# Substitutions in a minibinder against an archaeal TGS domain

The target was a TGS domain-containing protein from a Thermoplasmatales archaeon.

Target sequence, possibly one domain of the protein: MKIQVKTLPENTIKEYSIQKSSTIEKLFKQMKLKPDAVIALRNNQPIPLTETLQENEEITIIKIASGG

Starting minibinder: SKIKRFYRIFLKLIKAIEINPDVSFEKTRKFLEDELEPMGVSDDFIDDVMDLLREFVEEFKKIPDKNEETKTKIRNKYLDKLKNVIRKHFQ

This is the structural model for those sequences.
């Protein structure tokens, strides 16, 4: 299945192919993102690592600067 | 460290609110509960953190110019408030 991922602060959108029923955590692993350094949003609301992704949706990932 | 993780989770939520201050506090509380579950925090701690987030949303919406200086100032204010909440629950 396909999803659109918007990454901030870069403000880039990329398409990802993932397995059906994949979670946010699995997406982070595929993107090689540390879960502790990012937060995912759906419809501008935070979603937990256990949340299942939906086909053709847009997810926003905000990267948190280290040193915070 | 539990303390560093509290600050990271709070900062993640602050950054999400800066993108859209019109957040669902129900979904935000659920996110907090899920992120903090392994650490065994009390409902009272989660309540206090949610109170800070509600205050932040109200104050952030009132800022007329949301430049990086004003955003940094309000973040630091609420990080200081979080320090007091942490001290209340984790002497």
């Amino acid at each position: 299945m396909k999803i659109q991922v918007k990454t901030l602060p870069e403000n880039t959108i990329k398409e990802y192919s993932i397995q059906k029923s994949s979670t946010i955590e699995k997406l982070f692993k595929q993107m090689k993102l540390k879960p502790d350094a990012v937060i995912a949003l759906r419809n501008n609301q935070p979603i937990p690592l256990t949340e299942t992704l939906q086909e053709n949706e847009e997810i926003t990932i905000i990267k948190i600067a280290s040193g915070g | 460290s539990k303390i560093k993780r509290f600050y990271r989770i709070f900062l993640k939520l602050i950054k999400a609110i800066e993108i859209n201050p019109d957040v669902s506090f129900e979904k935000t509380r659920k996110f907090l509960e899920d992120e903090l579950e392994p650490m065994g925090v009390s409902d009272d701690f989660i309540d206090d953190v949610m109170d800070l987030l509600r205050e932040f949303v109200e104050e952030f919406k009132k800022i007329p110019d949301k430049n990086e200086e004003t955003k940094t100032k309000i973040r630091n204010k609420y990080l200081d408030k979080l320090k007091n909440v942490i001290r209340k629950h984790f002497q």

The structures and binding effects described here came from a prediction model and were not measured, so they are at best plausible estimates.

## 1. F31L

F31L came out far behind the starting design, which served as the first template, in the prediction. In the binder's second helix, Phe31 had rested against the target's Ile39, Pro46, Ile47 and Pro48. With leucine, the model could not place the binder reliably. Leucine is also hydrophobic, but it is smaller and has no flat ring, so it probably covered this patch too poorly to anchor the helix.

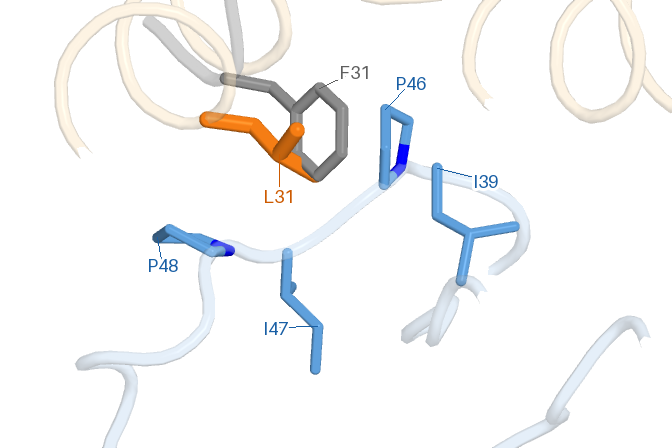
F31L beside target Ile39, Pro46, Ile47 and Pro48, with the old side chain in gray, the new one in orange and the target's residues in blue. Here and below, any dashes link polar atoms that lie close in one sampled model; some don't hold up in repeat predictions, and the text doesn't count them.

## 2. D34Y

With D34Y, the modelled interaction was essentially unchanged. Binder Asp34, about a turn along the helix from Phe31, lay against target Pro48, and tyrosine did the same. The larger ring found no further partner and apparently offered no net advantage. The template kept aspartate.

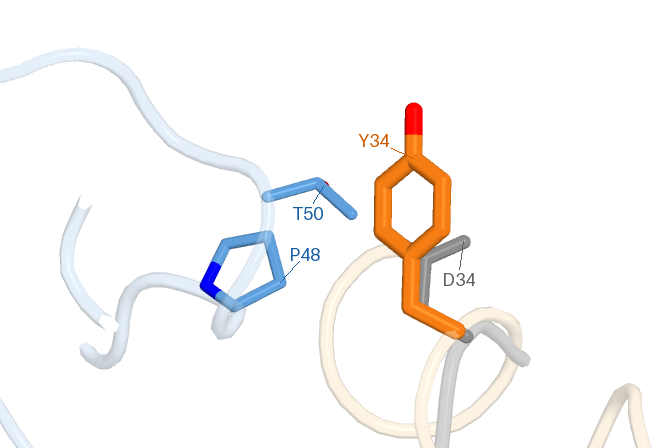
D34Y with target Pro48 and Thr50.

## 3. L13Y, I19F and K27L

Combining L13Y, I19F and K27L left the variant far behind in the prediction. In the template's first helix, Leu13 touched target Pro46 and Ile19 touched Leu8 and Ile62, while Lys27 in the second helix lay against Gln45. The variant had no dependable bound arrangement. Two bulkier side chains may have crowded the interface, but the loss could not be assigned to any one substitution.

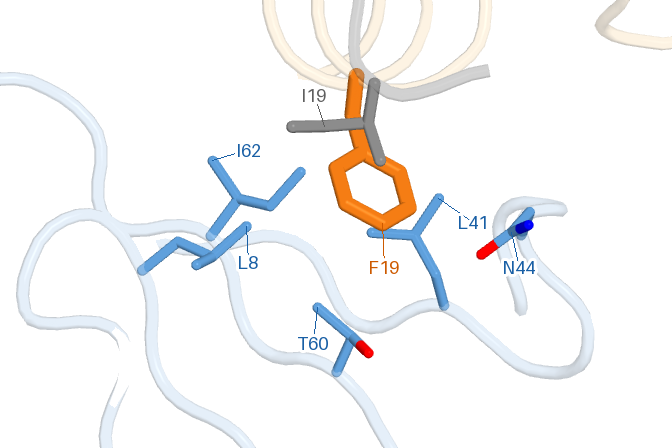
I19F with target Leu8, Leu41, Asn44, Thr60 and Ile62.

## 4. L13Y, V23G and K27L

The modelled interaction got weaker with L13Y, V23G and K27L, and the template stayed as it was. Binder residue 13 traded target Pro46 for Ile39, and Leu27 failed to hold the contact with Gln45. Loop residue 23 went from grazing Gln45 to grazing Asn44.

Elsewhere, binder Ala16, Asn20 and Phe25 reached target Ile62, Leu8 and Pro46, respectively. However, binder Leu11 left Ile64, and Lys12 lost both its packing and its hydrogen bond with target Val38. This suggested that the binder had shifted into a poorer position. The milder loss than in variant 3 cast some suspicion on I19F, although V23G also distinguished the two.

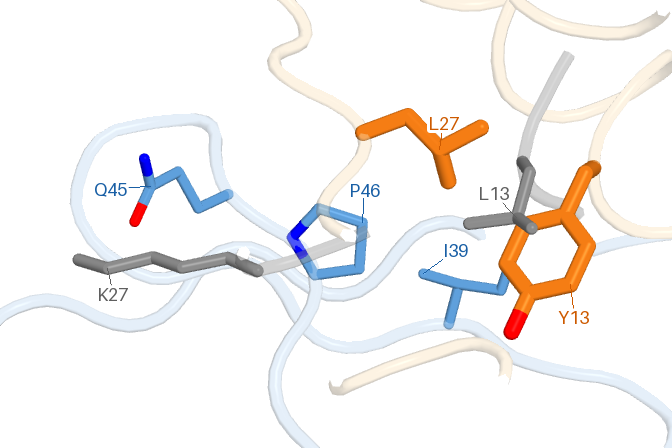
L13Y and K27L with target Ile39, Gln45 and Pro46.

## 5. K15I

K15I fell behind the template in the prediction. Lys15, in the binder's first helix, had lain against target Ile64. Isoleucine touched both Ile64 and Ile62, but binder Ile19 lost its contact with target Leu8. The branched side chain may have nudged the end of the helix out of place, so that a local gain was paid for a turn away.

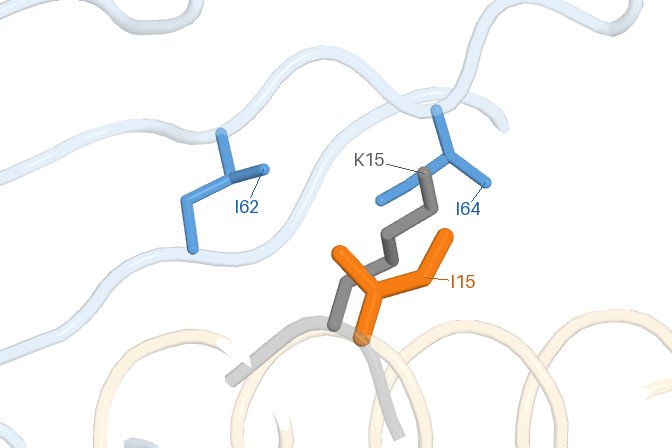
K15I with target Ile62 and Ile64.

## 6. F31Y and L36T

F31Y together with L36T came out ahead in the prediction and became the new template. Binder Tyr31 covered the same target residues as phenylalanine had: Ile39, Pro46, Ile47 and Pro48. Binder residue 36, also in the second helix, had no lasting contact with the target before or after. Keeping an aromatic ring was consistent with the result for F31L, but the contacts did not explain the gain, and neither substitution was tested alone.

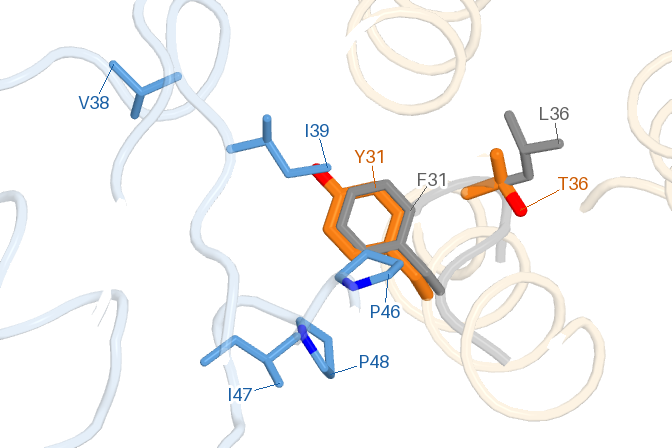
F31Y and L36T with target Val38, Ile39, Pro46, Ile47 and Pro48.

## 7. R5G

R5G finished about level with the template in the prediction and was not adopted. Arg5, early in the binder's first helix, had formed a salt bridge with target Asp36, whereas glycine made no persistent contact. The bridge therefore seemed dispensable, as exposed charge pairs often are, since water competes for both partners.

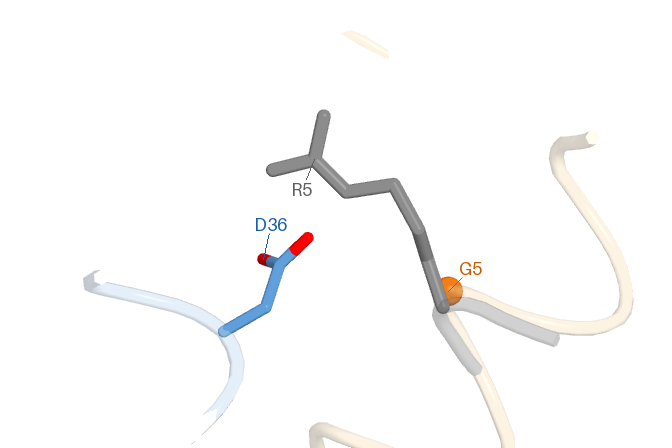
R5G with target Asp36.

## 8. N20R

N20R made the modelled interaction much weaker. Asn20, in the loop after the binder's first helix, had nestled against target Asn44. Arginine kept that contact and added a hydrogen bond to it, while binder Val23 settled against Gln45 and Pro46. However, the new positive charge lay close to target Lys6. Repulsion between the two plausibly outweighed the added contacts, and the template retained asparagine.

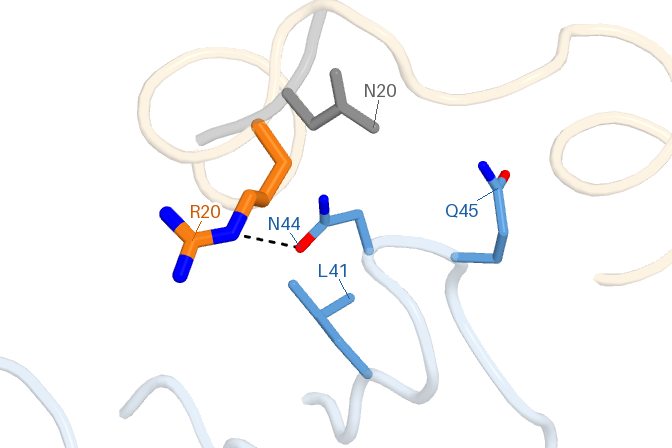
N20R with target Leu41, Asn44 and Gln45.

## 9. K15W and S24E

The pair K15W and S24E came out behind in the prediction and was set aside. Binder Trp15 lay against target Ala65, giving up the contact that lysine had made with Ile64. In the binder's loop, Glu24 preserved serine's backbone hydrogen bond to target Gln45 and also leaned against that residue, and the backbone of Asp22 gained a bond to it. Losing the nonpolar contact with Ile64 may have mattered, but the effects of the two substitutions could not be separated.

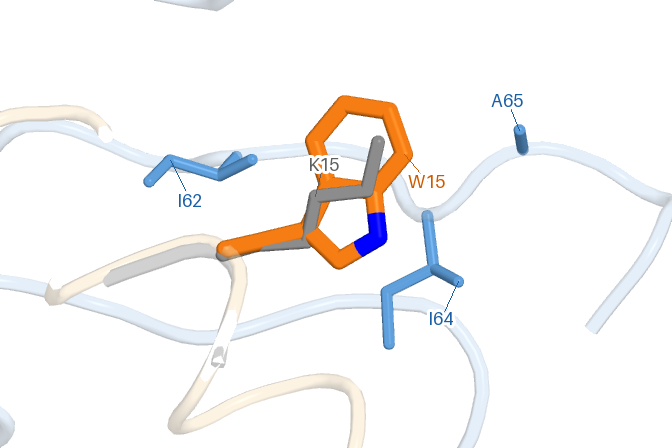
K15W with target Ile62, Ile64 and Ala65.

## 10. L13E, V23A and T28V

With L13E, V23A and T28V, the prediction dropped far behind the template. Binder Leu13 had rested on target Pro46, while Val23 only brushed Gln45 and Pro46, and Thr28 only brushed Pro46. The model found no convincing placement for the variant. L13E was the likeliest cause on chemical grounds, because burying a carboxylate against a nonpolar ring is costly, though it was not tested separately.

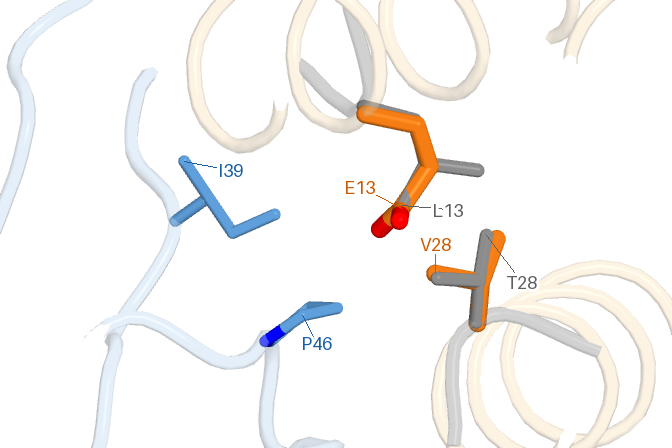
L13E and T28V with target Ile39 and Pro46, with the variant laid onto the earlier design's pose.

## 11. D34S

The modelled interaction got stronger with D34S, which was carried into the template. Binder Ser34 touched target Pro48, just as aspartate had, so the contacts alone did not account for the gain. Tyrosine had also removed the charge here, without benefit, in an earlier template. The site may therefore have preferred a side chain that was both small and uncharged.

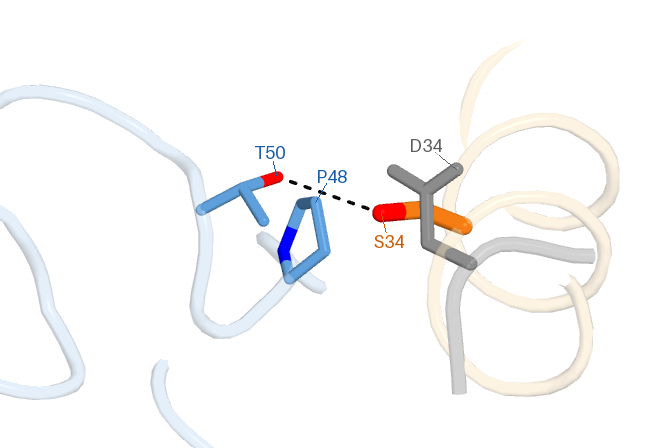
D34S with target Pro48 and Thr50.

## 12. R8M and L13F

R8M with L13F put the variant far behind in the prediction, and no trustworthy complex emerged. In the template's first helix, Arg8 had donated a hydrogen bond to the backbone of target Asp36, and Leu13 had touched Pro46. Methionine's side chain cannot supply that bond, and phenylalanine needs more room than leucine. Either change, or both, could have unseated the helix.

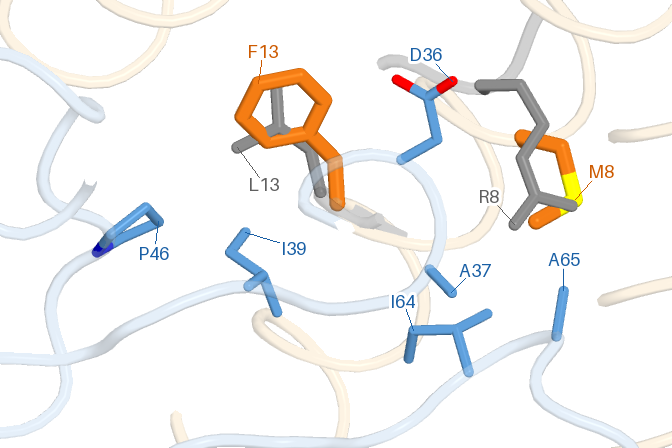
R8M and L13F with target Asp36, Ala37, Ile39, Pro46, Ile64 and Ala65.

## 13. R8E, A16M and E35Q

The modelled interaction got far weaker with R8E, A16M and E35Q, and the binder's position became uncertain. R8E replaced the donor to target Asp36's backbone with a negative charge near that acidic residue. A16M put a long side chain where the binder's alanine had lightly touched target Ile39, Leu41 and Ile62, perhaps with little room to spare. E35Q neutralized a glutamate in the second helix that had lain against target Leu49 and hydrogen-bonded to its backbone. Each was a plausible liability, and their shares remained unknown.

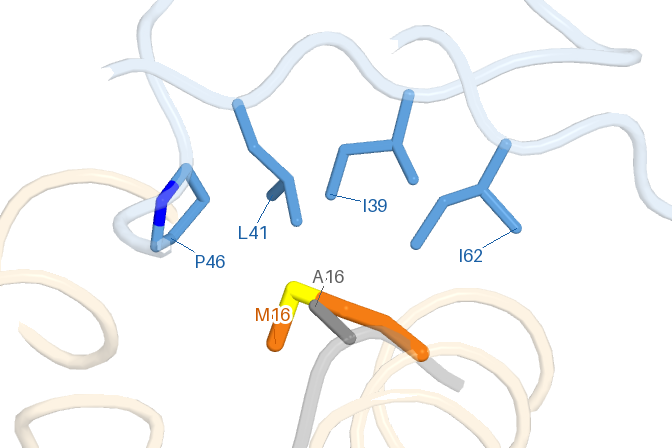
A16M with target Ile39, Leu41, Pro46 and Ile62.

## 14. E35R

On its own, E35R came out far behind in the prediction. Binder residue 35 gave up its packing and hydrogen bond with target Leu49 and formed a salt bridge with Asp36 instead. Binder Ala16 gained a contact with Leu41, but Tyr31 and Ser34 both left target Pro48, and Arg8 lost its bond to the Asp36 backbone.

Glutamate can accept a hydrogen bond from a backbone NH, which arginine's side chain cannot. It had probably helped pin the second helix beside Pro48, and the new salt bridge was a poor substitute. The template kept Glu35.

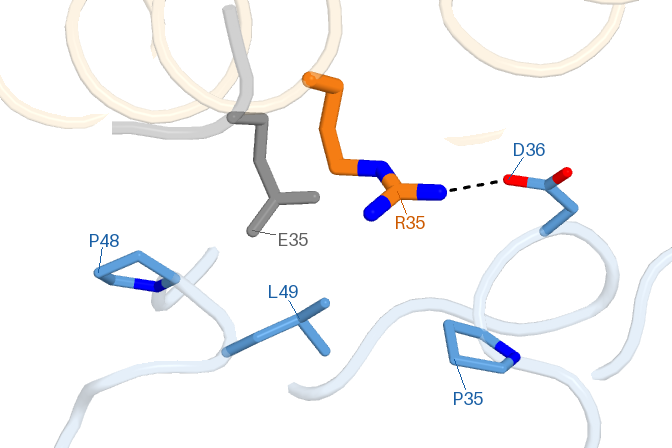
E35R with target Pro35, Asp36, Pro48 and Leu49.

## 15. V23E and S34D

V23E and S34D together weakened the modelled interaction sharply and left no reliable docking arrangement. Binder Val23 had skimmed target Gln45 and Pro46, and Ser34 had touched Pro48. Restoring Asp34 presumably gave back the earlier gain, but previous templates had docked with aspartate there. That pointed to V23E, perhaps because its charge sat poorly near Pro46, although the combination could also have been responsible.

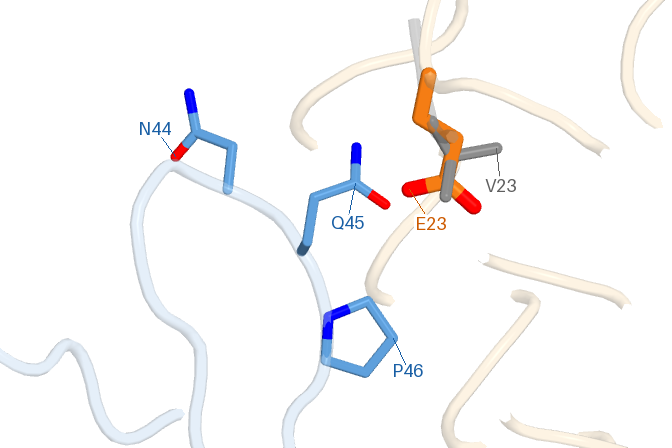
V23E with target Asn44, Gln45 and Pro46.

## 16. I19H

I19H moved ahead in the prediction and entered the template. At the end of the binder's first helix, isoleucine had touched target Leu8 and Ile62. Histidine kept Ile62, exchanged Leu8 for Leu41 and formed a hydrogen bond with Asn44. Binder Asn20 also gained a bond to the Asn44 backbone, while Arg8 went from bonding with target Asp36's backbone to simply resting against that residue.

Histidine likely suited this border between nonpolar strand residues and a polar loop because its ring can both pack and hydrogen-bond. The phenylalanine in variant 3 could have done only the former.

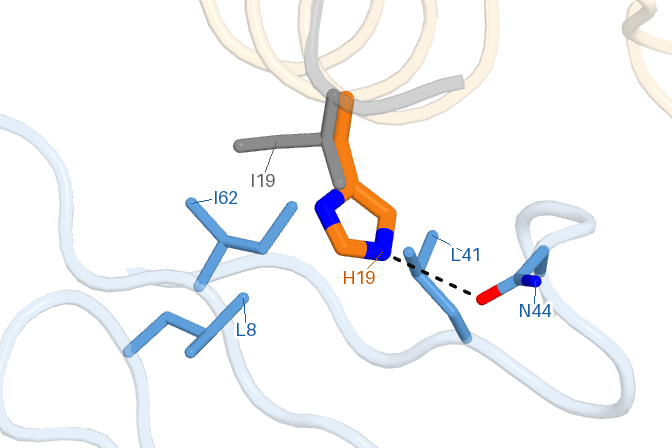
I19H with target Leu8, Leu41, Asn44 and Ile62.

## 17. I14L, K15W and T28V

I14L, K15W and T28V strengthened the modelled interaction, and all three were kept. Binder Trp15 spanned target Ile64 and Ala65, where lysine had touched only Ile64, and Arg8 recovered its hydrogen bond to the Asp36 backbone. Binder residue 14 still had no regular target contact, and residue 28 still only grazed Pro46.

The broad indole ring was a plausible contributor, but it could not be credited alone. In variant 9, tryptophan had missed Ile64 and that variant had fallen behind, so its value seemed to depend on the surrounding sequence.

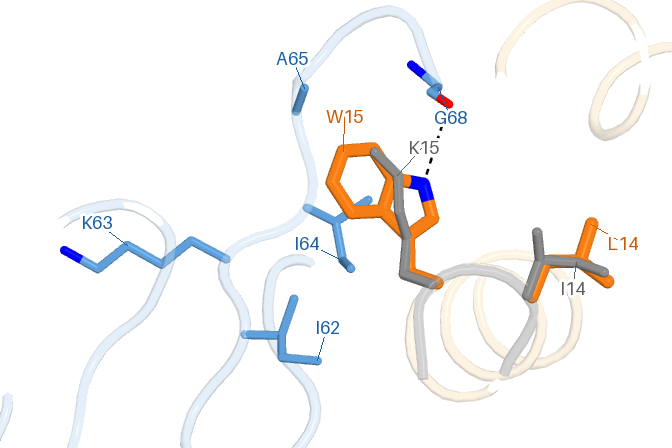
K15W and I14L with target Ile62, Lys63, Ile64, Ala65 and Gly68.

## The final design

Variant 17 was the best design overall. It came out far ahead of the start in the prediction, with a confidently modelled interface, and carried I14L, K15W, I19H, T28V, F31Y, D34S and L36T.

Final sequence: SKIKRFYRIFLKLLWAIEHNPDVSFEKVRKYLESETEPMGVSDDFIDDVMDLLREFVEEFKKIPDKNEETKTKIRNKYLDKLKNVIRKHFQ

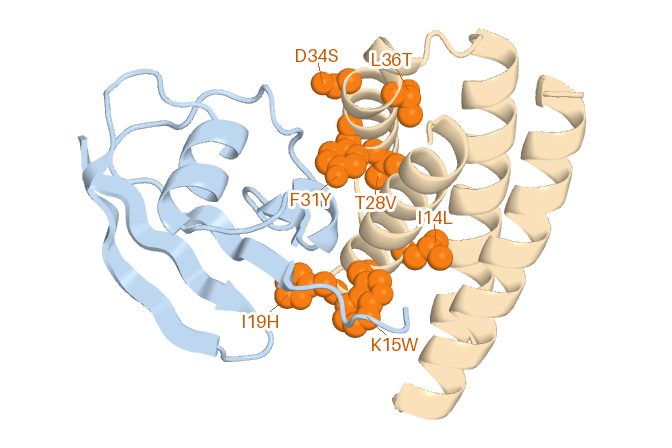
The whole final complex, with the target in pale blue, the binder in pale orange and the side chains that differ from the start as orange spheres.

## What the predictions favored against this target

The predictions favored an aromatic residue at binder position 31, covering target Ile39 and Pro46 to Pro48. Beside it, they favored a small, neutral Ser34, which in the final design also hydrogen-bonded to target Thr50, and Glu35 as a partner for the Leu49 backbone.

Along the first helix, the best design used nonpolar side chains against nonpolar target residues: Leu11 and Trp15 on Ile64, Leu13 on Pro46 and the small Ala16 on Ile39. Binder Arg8 and Lys12 donated hydrogen bonds to the target backbone at Asp36, and at Pro35 and Val38, respectively. Every variant that replaced Leu13 or Arg8 fell behind, though always with other substitutions present. Near target Asn44, the predictions favored neutral hydrogen-bonding residues, His19 and Asn20, followed by a loop in which the Ser24 backbone bonded to Gln45.

The clearest things to avoid in the binder were leucine at 31, isoleucine at 15 and arginine at 20 or 35. Negative charge at 8, 13 or 23 and extra bulk at 13 or 16 were suspect on less direct evidence. Salt bridges from binder positions 5 and 35 to target Asp36 brought no evident predicted benefit, and added contacts did not pay when they came with like charges close together or displaced existing packing.